The target was a DUF2188 domain-containing protein from unclassified Planctomycetota.

Target sequence: MAERATYHVVTGEGAGWNVTQENSGQVVGSHRTKTEAILQGRDLARTHEYCLLVVHDRQGGLEKQYTYGRHPRPSPASNSGE

Starting antibody Fv, with its heavy (HC) and light (LC) chains each numbered sequentially: VH: QVQLQESGPGLVAPSQSLSITCTVSGFSLTDYDVNWVRQPPGKGLEWLGMISRGGSTYYNSALKSRLSISKDNSKSQVFLKMNSLHTDDTARYYCARSLAGTIDYWGQGTTVTVSS VL: DIVLTQSPASLSASVGETVTITCRASGNVGDDLAWYQQKQGKSPQLLVYYAEILADGVPSRFSGSGSGTQYSLKINSLQPDDFGSYYCQHTYVFPFTFGGGTKLEIK

Predicted starting complex, target first:
């Protein structure tokens, strides 16, 4: 079974937003806007062979879920050859 | 507050080189990519290139022989150099932050006029 | 290179109207498509990303849609503040090209 990673976009401190890694609970990024958090979450998710990005609303409910496989072409953020 | 600010020469003669500095604040150049985009007067946006957080560079196909992008992470500065200028290179030049190619913050832009 | 063709190149409309701007890609760009708004004399601003997600602070009268090679930006109930130019951009493969733009003017 291919290993699946999962990141969550959730509320952070104050009006901010965090990107968290599901298994560890680690906050991998903190952002002032939801846009910034979603952009980072997708950037991270596309580095994995199989990854979910789960976006929550301010009340903690599920808003949207995205599934990613490894992107077949370089992306600016996920190009590990850097 | 995320900010990007371009500083350039204003007026440059044809055949010379253009150098523009983008100074950033509110984020680290090790965490985000920076794009260069230009806009000739009254015209649309043209992507010039990008330097990734890891330092890899990517360029507009038509311009890559004349373009060089570099950065200094410790000074929070990104640099654009363009050689062999033509009057058609007259434009407002922007630097812009991105993740996964999507630009979330733009600089104010700086106007460069290429005129003899 | 993937070429993005926007239409119309310019558009006049009245306050309160609904307008639609299109962006056609010469190859599949998936959901790696963004829309930027540029008001007269200002820097562009992110409006829509991943084809359909509104950036923070963008009014809900804006909506993005599309996939593959066909994308649209719809503005319901056009307001005076919506004047300016609109650009699509793909981020599927390098180079990350922009569409030619659509200038939206009040009638």
């Amino acid at each position: 079974m291919a290993e699946r990673a999962t990141y969550h976009v959730v509320t952070g401190e104050g009006a901010g937003w965090n990107v968290t890694q599901e298994n560890s609970g680690q906050v991998v990024g903190s952002h002032r806007t939801k846009t910034e958090a979603i952009l980072q979450g997708r950037d991270l998710a596309r580095t994995h062979e199989y990854c979910l990005l789960v976006v929550h609303d301010r009340q903690g409910g599920l808003e949207k879920q995205y599934t990613y496989g490894r992107h077949p072409r370089p992306s600016p953020a996920s190009n590990s050859g850097e | 507050q995320v900010q990007l600010q371009e500083s350039g020469p204003g007026l440059v003669a044809p055949s010379q080189s253009l150098s523009i500095t983008c100074t950033v604040s509110g984020f680290s150049l090790t965490d985000y990519d920076v794009n260069w985009v230009r806009q000739p007067p009254g015209k649309g946006l043209e992507w010039l290139g990008m330097i990734s957080r890891g330092g890899s560079t990517y360029y507009n196909s038509a311009l890559k022989s004349r373009l060089s992008i570099s950065k200094d992470n410790s000074k929070s500065q990104v640099f654009l150099k363009m050689n062999s200028l033509h009057t058609d290179d007259t434009a407002r030049y922007y630097c812009a932050r991105s993740l996964a190619g999507t630009i979330d913050y733009w600089g104010q832009g700086t106007t460069v006029t290429v005129s003899s | 290179d993937i070429v993005l063709t926007q239409s119309p190149a310019s558009l006049s409309a009245s306050v309160g109207e609904t307008v639609t701007i299109t962006c056609r890609a010469s190859g599949n760009v998936g959901d790696d498509l963004a829309w930027y708004q540029q008001k007269q004399g200002k820097s562009p601003q992110l409006l829509v990303y991943y084809a359909e997600i509104l950036a923070d602070g963008v009014p809900s009268r804006f909506s993005g849609s599309g996939s593959g090679t066909q994308y649209s930006l719809k503005i319901n109930s056009l307001q005076p503040d919506d004047f300016g130019s609109y650009y699509c951009q793909h981020t599927y493969v390098f180079p990350f090209t922009f569409g030619g733009g659509t200038k939206l003017e009040i009638k």

Every structure and binding effect described here was computed, not measured.

## Step 1: HC 100 and LC 50

We began with HC Ala100→Leu/LC Tyr50→Pro. The alanine lay against target Asp43, and the tyrosine against target Leu39 and Arg42. Predicted affinity was lower, so the starting design remained the current lead. The antibody shifted, bringing Leu100 to target Arg46 and Pro76, and Pro50 to target Ile38 and Tyr66. LC Asp31 lost its salt bridge to target Arg42, suggesting that the new packing came at the expense of the original fit.

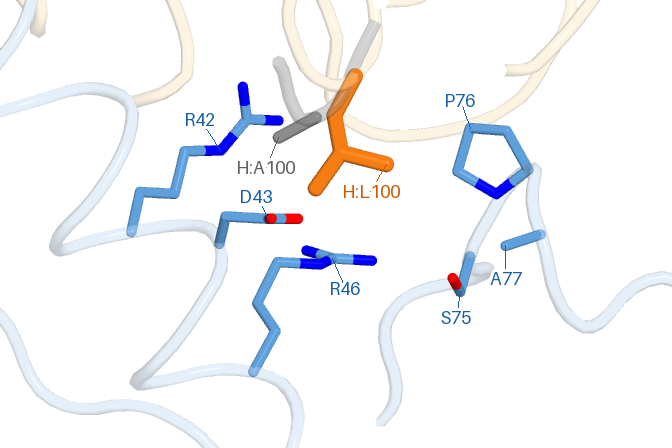
HC Ala100→Leu, with the old side chain gray, the new one orange, and target residues including Arg42, Asp43 and Arg46 blue. These views use one predicted model apiece and draw its polar contacts as dashes; the text counts only contacts that most of the models share.

## Step 2: HC 102, LC 50 and 56

Next came HC Thr102→Leu/LC Tyr50→Glu/LC Asp56→Thr. The first two residues touched target Leu39, while Asp56 hydrogen-bonded to target Lys34 and Thr35. The combination was expected to reduce affinity. Glu50 paired with target Arg42, but LC Asp31 and Glu52 lost their salt bridges, and Thr56 lacked the bond to the target's Lys34 backbone. Those losses probably outweighed the new pairing.

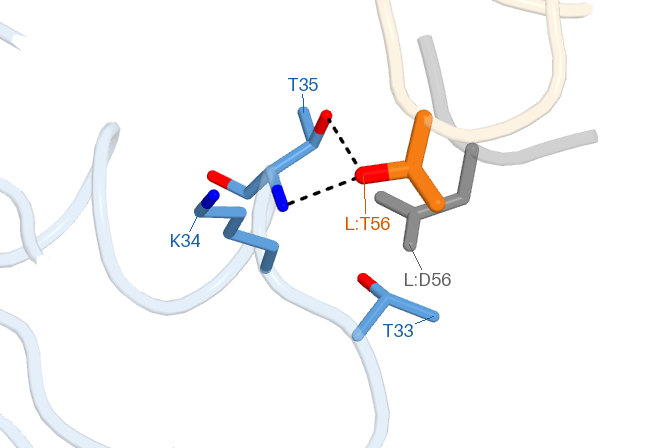
LC Asp56→Thr beside target Thr33, Lys34 and Thr35.

## Step 3: HC 33 and LC 52

HC Asp33→Gln/LC Glu52→Arg replaced an aspartate with no consistent target contact and a glutamate paired with target Lys64. This was predicted to weaken binding greatly, and no reliable binding pose emerged. Repulsion between the new arginine and the target lysine was a plausible cause, though neither substitution was tested alone.

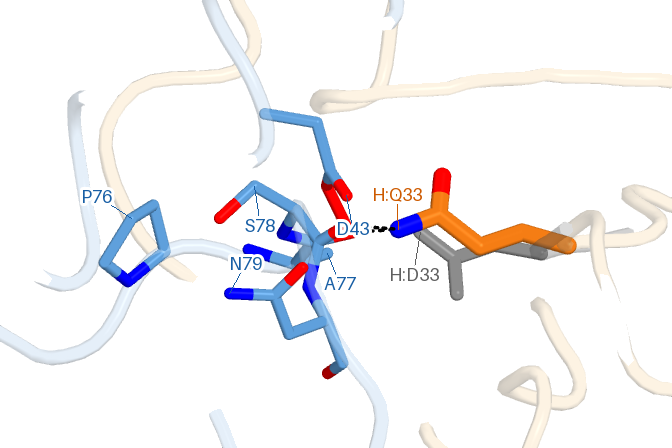
HC Asp33→Gln with target Asp43 and Pro76 through Asn79.

## Step 4: HC 97, LC 92 and 96

Now consider HC Arg97→Tyr/LC Tyr92→Asp/LC Phe96→Ile. The arginine formed a salt bridge with target Glu36, Tyr92 grazed target His71, and Phe96 had no regular partner on the target. Predicted affinity was far lower, and the antibody could not be placed with confidence. Losing the positive charge opposite target Glu36 may have contributed.

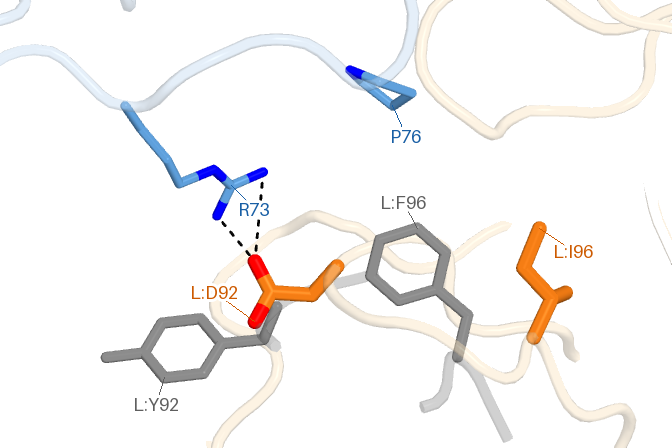
LC Tyr92→Asp/LC Phe96→Ile with target Arg73 and Pro76.

## Step 5: HC 58 and LC 96

HC Tyr58→His/LC Phe96→Trp exchanged two aromatic rings. The tyrosine only brushed target Asn79, and the phenylalanine made no lasting contact. The pair was expected to enhance affinity greatly, and this design became the current lead.

Neither new ring engaged the target consistently. Elsewhere, HC Ala100 gained contact with target Arg42, and LC Ile53 with target Tyr66. The benefit may have been indirect, perhaps through how the antibody's loops settled together, but the contacts did not explain its size.

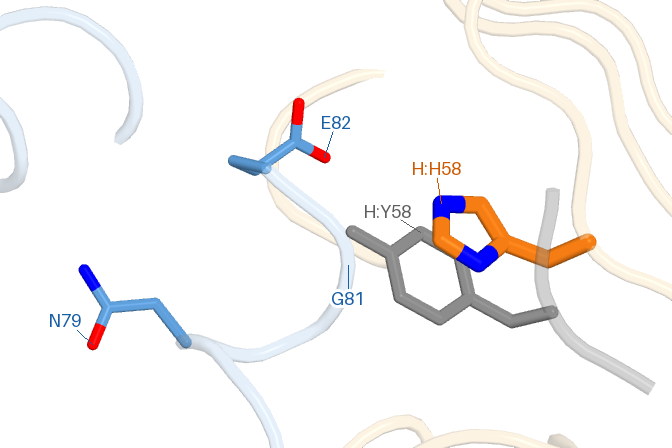
HC Tyr58→His with target Asn79, Gly81 and Glu82.

## Step 6: HC 56, LC 92 and 93

On that background came HC Ser56→Gly/LC Tyr92→Gly/LC Val93→Thr. Only the tyrosine reached the target, lightly, at Arg73 and Pro74. Predicted affinity was essentially unchanged, and the substitutions were not kept. The pose moved, and none of the new residues held a contact, so the tyrosine ring seemed dispensable in this setting.

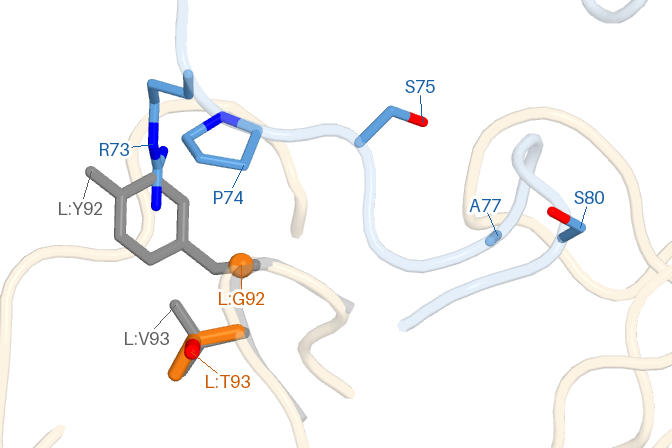
LC Tyr92→Gly/LC Val93→Thr with target Arg73, Pro74 and Ala77.

## Step 7: HC 32 and LC 96

HC Tyr32→Phe/LC Trp96→Phe altered a tyrosine that skimmed target His31 and a tryptophan without a stable target contact. Binding was predicted to weaken sharply. The antibody repositioned, with Phe96 meeting target Pro76 and Phe32 finding no partner. Together with step 5, this pointed to a supporting role for the tryptophan, although a second substitution accompanied it both times.

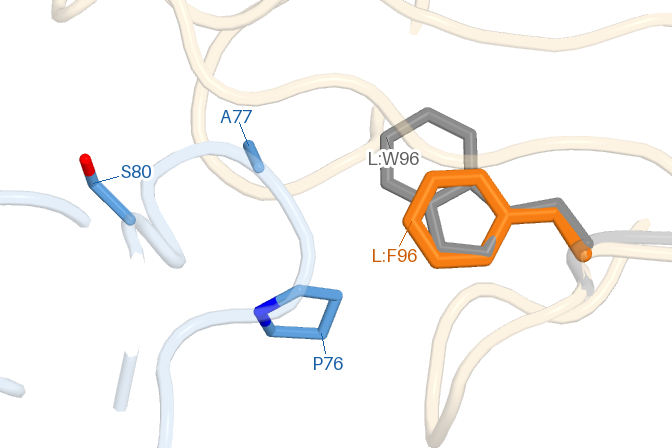
LC Trp96→Phe with target Pro76, Ala77 and Ser80.

## Step 8: HC 99, LC 52 and 92

The next set was HC Leu99→Tyr/LC Glu52→Asp/LC Tyr92→Asn. The leucine nestled against target Leu39, Gln40 and Asp43, the glutamate paired with target Lys64, and Tyr92 brushed target Arg73 and Pro74. Predicted affinity was much lower, with no dependable pose. Tyrosine may have been too bulky against the target helix, or aspartate too short to reach the lysine.

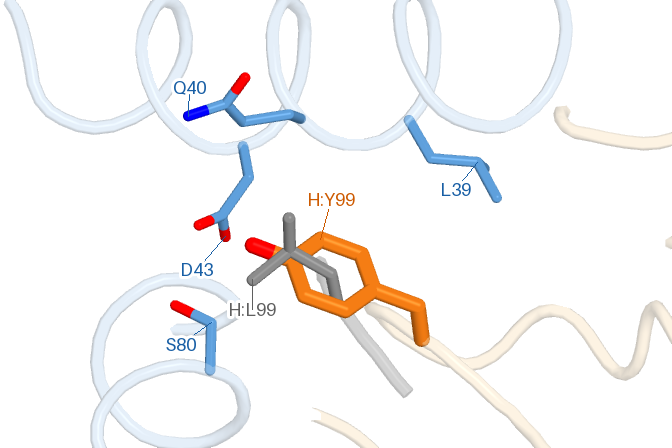
HC Leu99→Tyr with target Leu39, Gln40 and Asp43.

## Step 9: LC 32 and 56

LC Asp32→Glu/LC Asp56→Arg changed two aspartates. The first formed salt bridges with target Arg42, Arg46 and Arg73, and the second bonded to the backbone of target Lys34 and Thr35. This was expected to reduce affinity severely, and the complex could not be modelled reliably. Backbone amides at the start of a helix generally favor a negative partner, making arginine a likely mismatch. The longer glutamate may also have disturbed the salt bridges.

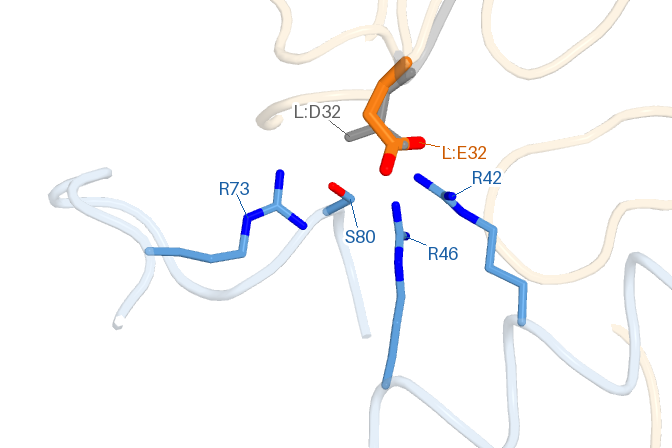
LC Asp32→Glu laid onto the current lead's pose, with target Arg42, Arg46 and Arg73.

## Step 10: LC 50 and 56

LC Tyr50→Phe/LC Asp56→Glu kept a ring beside target Leu39 and Arg42, and an acid beside target Thr33 through Thr35. Predicted affinity was lower. Phe50 retained its packing and added target Ile38, but Glu56 lost the side-chain hydrogen bonds to target Thr35. Length, as well as charge, appeared to matter at LC 56.

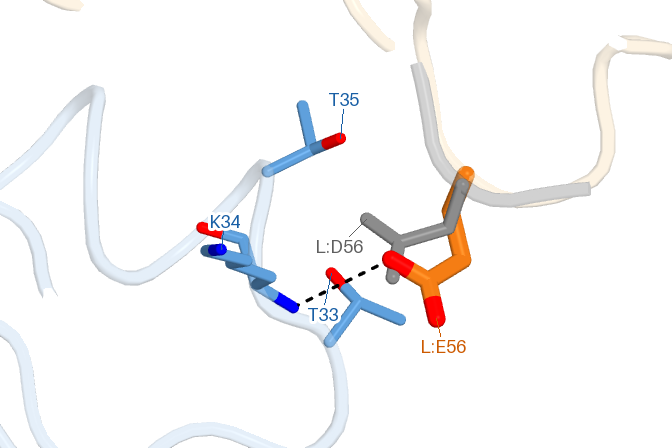
LC Asp56→Glu beside target Thr33, Lys34 and Thr35.

## Step 11: HC 53 and 105

With HC Arg53→Asn/HC Tyr105→Lys, we came to an arginine paired with target Asp43 and a tyrosine that touched and hydrogen-bonded to target Glu36. Affinity was expected to stay about the same, and the current lead was retained. Asn53 only just reached target Asp43, and Lys105 found no steady partner. Either the old contacts contributed little, or a new hydrogen bond from LC Asp56 to target Thr33 compensated.

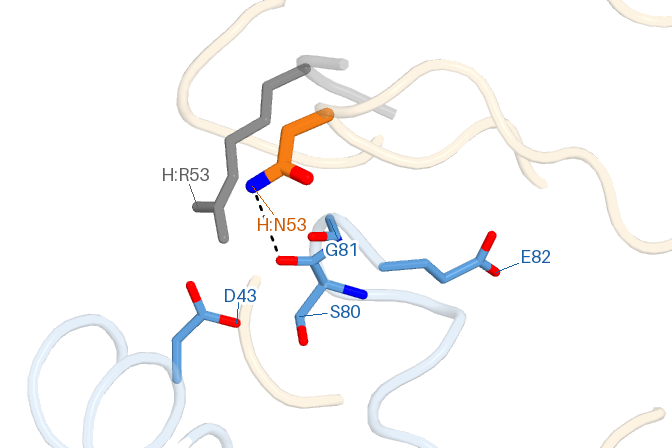
HC Arg53→Asn with target Asp43 and Ser80 through Glu82.

## Step 12: HC 105 and LC 49

HC Tyr105→Lys/LC Tyr49→Arg repeated the substitution near target Glu36 and replaced a framework tyrosine resting on target Thr35, Ile38 and Leu39. The pair was predicted to weaken binding substantially, and no trustworthy pose resulted. Since Lys105 had been tolerated in step 11, suspicion fell on Arg49, a charged side chain facing a largely hydrophobic patch.

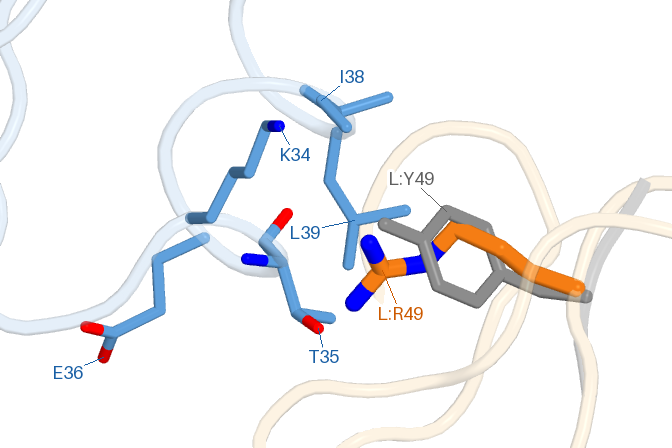
LC Tyr49→Arg superimposed on the current lead's pose, with target Thr35, Ile38 and Leu39.

## Step 13: HC 100 and LC 31

Then came HC Ala100→Arg/LC Asp31→Gly. The alanine sat against target Arg42 and Asp43, and the aspartate formed a salt bridge with that same arginine. Predicted affinity was far lower, leaving the binding geometry uncertain. The pair probably crowded target Arg42 with a large positive side chain while removing one of its negative partners.

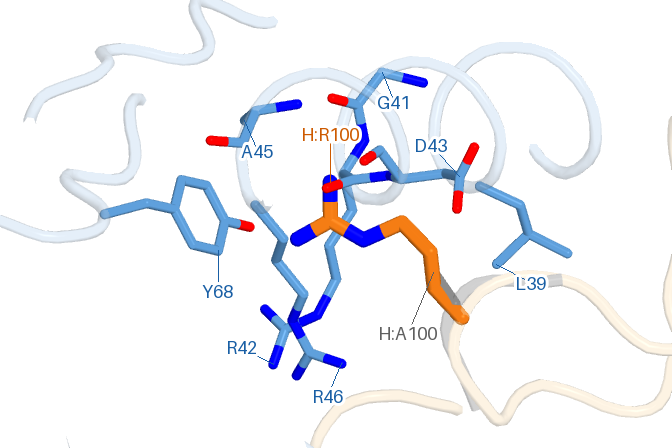
HC Ala100→Arg laid onto the current lead's pose, with target Leu39, Arg42, Asp43 and Arg46.

## Step 14: HC 53 and 56, LC 93

In HC Arg53→Lys/HC Ser56→Gly/LC Val93→Thr, only the arginine had a consistent contact, its salt bridge to target Asp43. The set was predicted to strengthen binding, and it was carried into the current lead.

Lys53 preserved the bridge, Gly56 held no contact, and Thr93 grazed target Ala77. LC Tyr49 gained a hydrogen bond to target Thr35, while HC Tyr105 lost its packing against target Glu36. A subtle reseating may have helped, but no single substitution could take the credit.

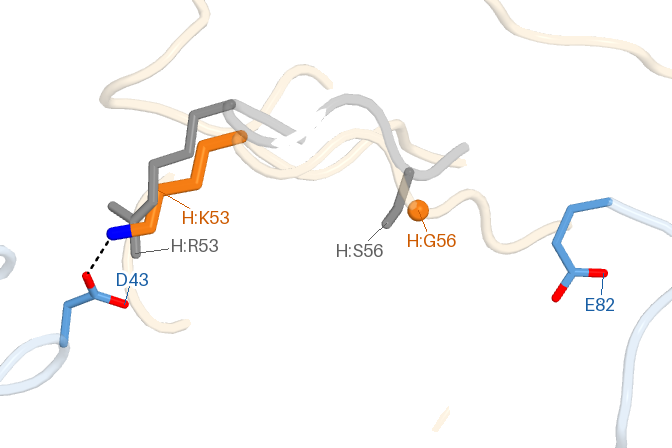
HC Arg53→Lys/HC Ser56→Gly with target Asp43 and Glu82.

## Step 15: HC 104, LC 49 and 56

HC Asp104→Arg/LC Tyr49→Arg/LC Asp56→Gly followed. Asp104 touched target Leu39 and sat near the like charge of target Glu36, while the other two both hydrogen-bonded to target Thr35. A large reduction in affinity was expected, and no convincing pose was found. Any relief of repulsion was probably overwhelmed by losing the LC tyrosine's packing and the LC aspartate's hydrogen bonds.

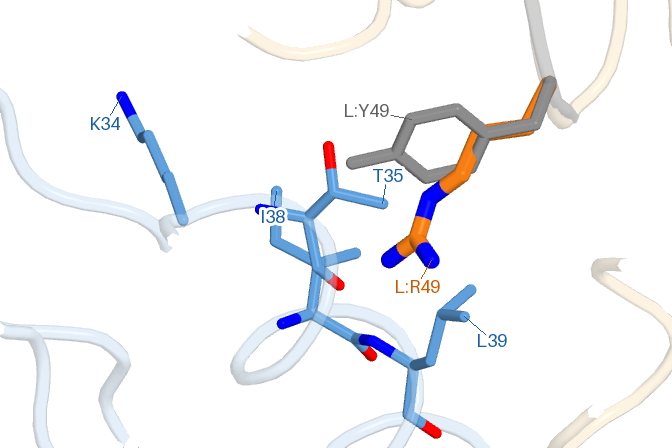
LC Tyr49→Arg overlaid on the current lead's pose, with target Lys34, Thr35, Ile38 and Leu39.

## Step 16: HC 59 and 104, LC 56

HC Tyr59→Phe/HC Asp104→Glu/LC Asp56→Asn involved a tyrosine with no regular target contact, the acid near target Glu36, and the acid holding target Lys34 and Thr35. Predicted affinity was lower. Glu104 still touched target Leu39 and faced the same like charge. Asn56 kept only its backbone hydrogen bond to target Thr35, and LC Tyr49 lost its bond there. An amide apparently could not stand in for the carboxylate.

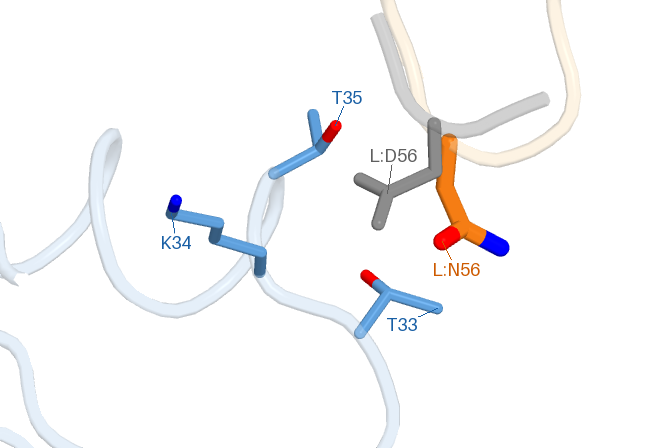
LC Asp56→Asn beside target Thr33, Lys34 and Thr35.

## What the predictions favored

The best design came from step 14, with far higher predicted affinity than the start. It carried HC Arg53→Lys/HC Ser56→Gly/HC Tyr58→His/LC Val93→Thr/LC Phe96→Trp.

Final sequence: VH: QVQLQESGPGLVAPSQSLSITCTVSGFSLTDYDVNWVRQPPGKGLEWLGMISKGGGTHYNSALKSRLSISKDNSKSQVFLKMNSLHTDDTARYYCARSLAGTIDYWGQGTTVTVSS VL: DIVLTQSPASLSASVGETVTITCRASGNVGDDLAWYQQKQGKSPQLLVYYAEILADGVPSRFSGSGSGTQYSLKINSLQPDDFGSYYCQHTYTFPWTFGGGTKLEIK

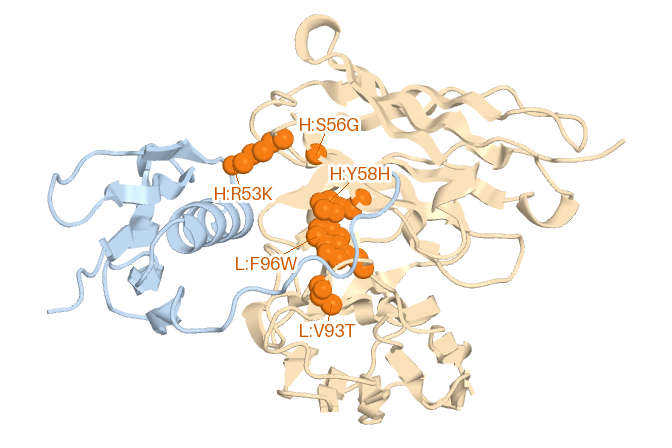
The final complex, with the target pale blue, the antibody pale orange, and side chains that differ from the start as orange spheres.

So what did this target want? The predictions favored a binder matched to its helix from Lys34 to Arg46. LC Tyr49, Tyr50 and Ile53, with HC Leu99 and Thr102, covered the hydrophobic patch at target Ile38 and Leu39, and a small HC Ala100 fitted beside target Arg42. LC Asp56 met the start of the helix with a short, negative side chain, and every design that replaced it had lower predicted affinity.

Complementary charges surrounded that core: LC Asp31 and Asp32 for target Arg42, LC Glu52 for target Lys64, and HC Arg97 for target Glu36. HC Lys53 paired with target Asp43, though that position seemed more forgiving.

Because substitutions always came in groups, lessons about single positions remained inferences. The predictions argued against extra bulk at HC 99 or 100 and against arginine at LC 49, 52 or 56. They favored preserving the central contacts while adjusting their surroundings, most clearly with histidine at HC 58 and tryptophan at LC 96 together.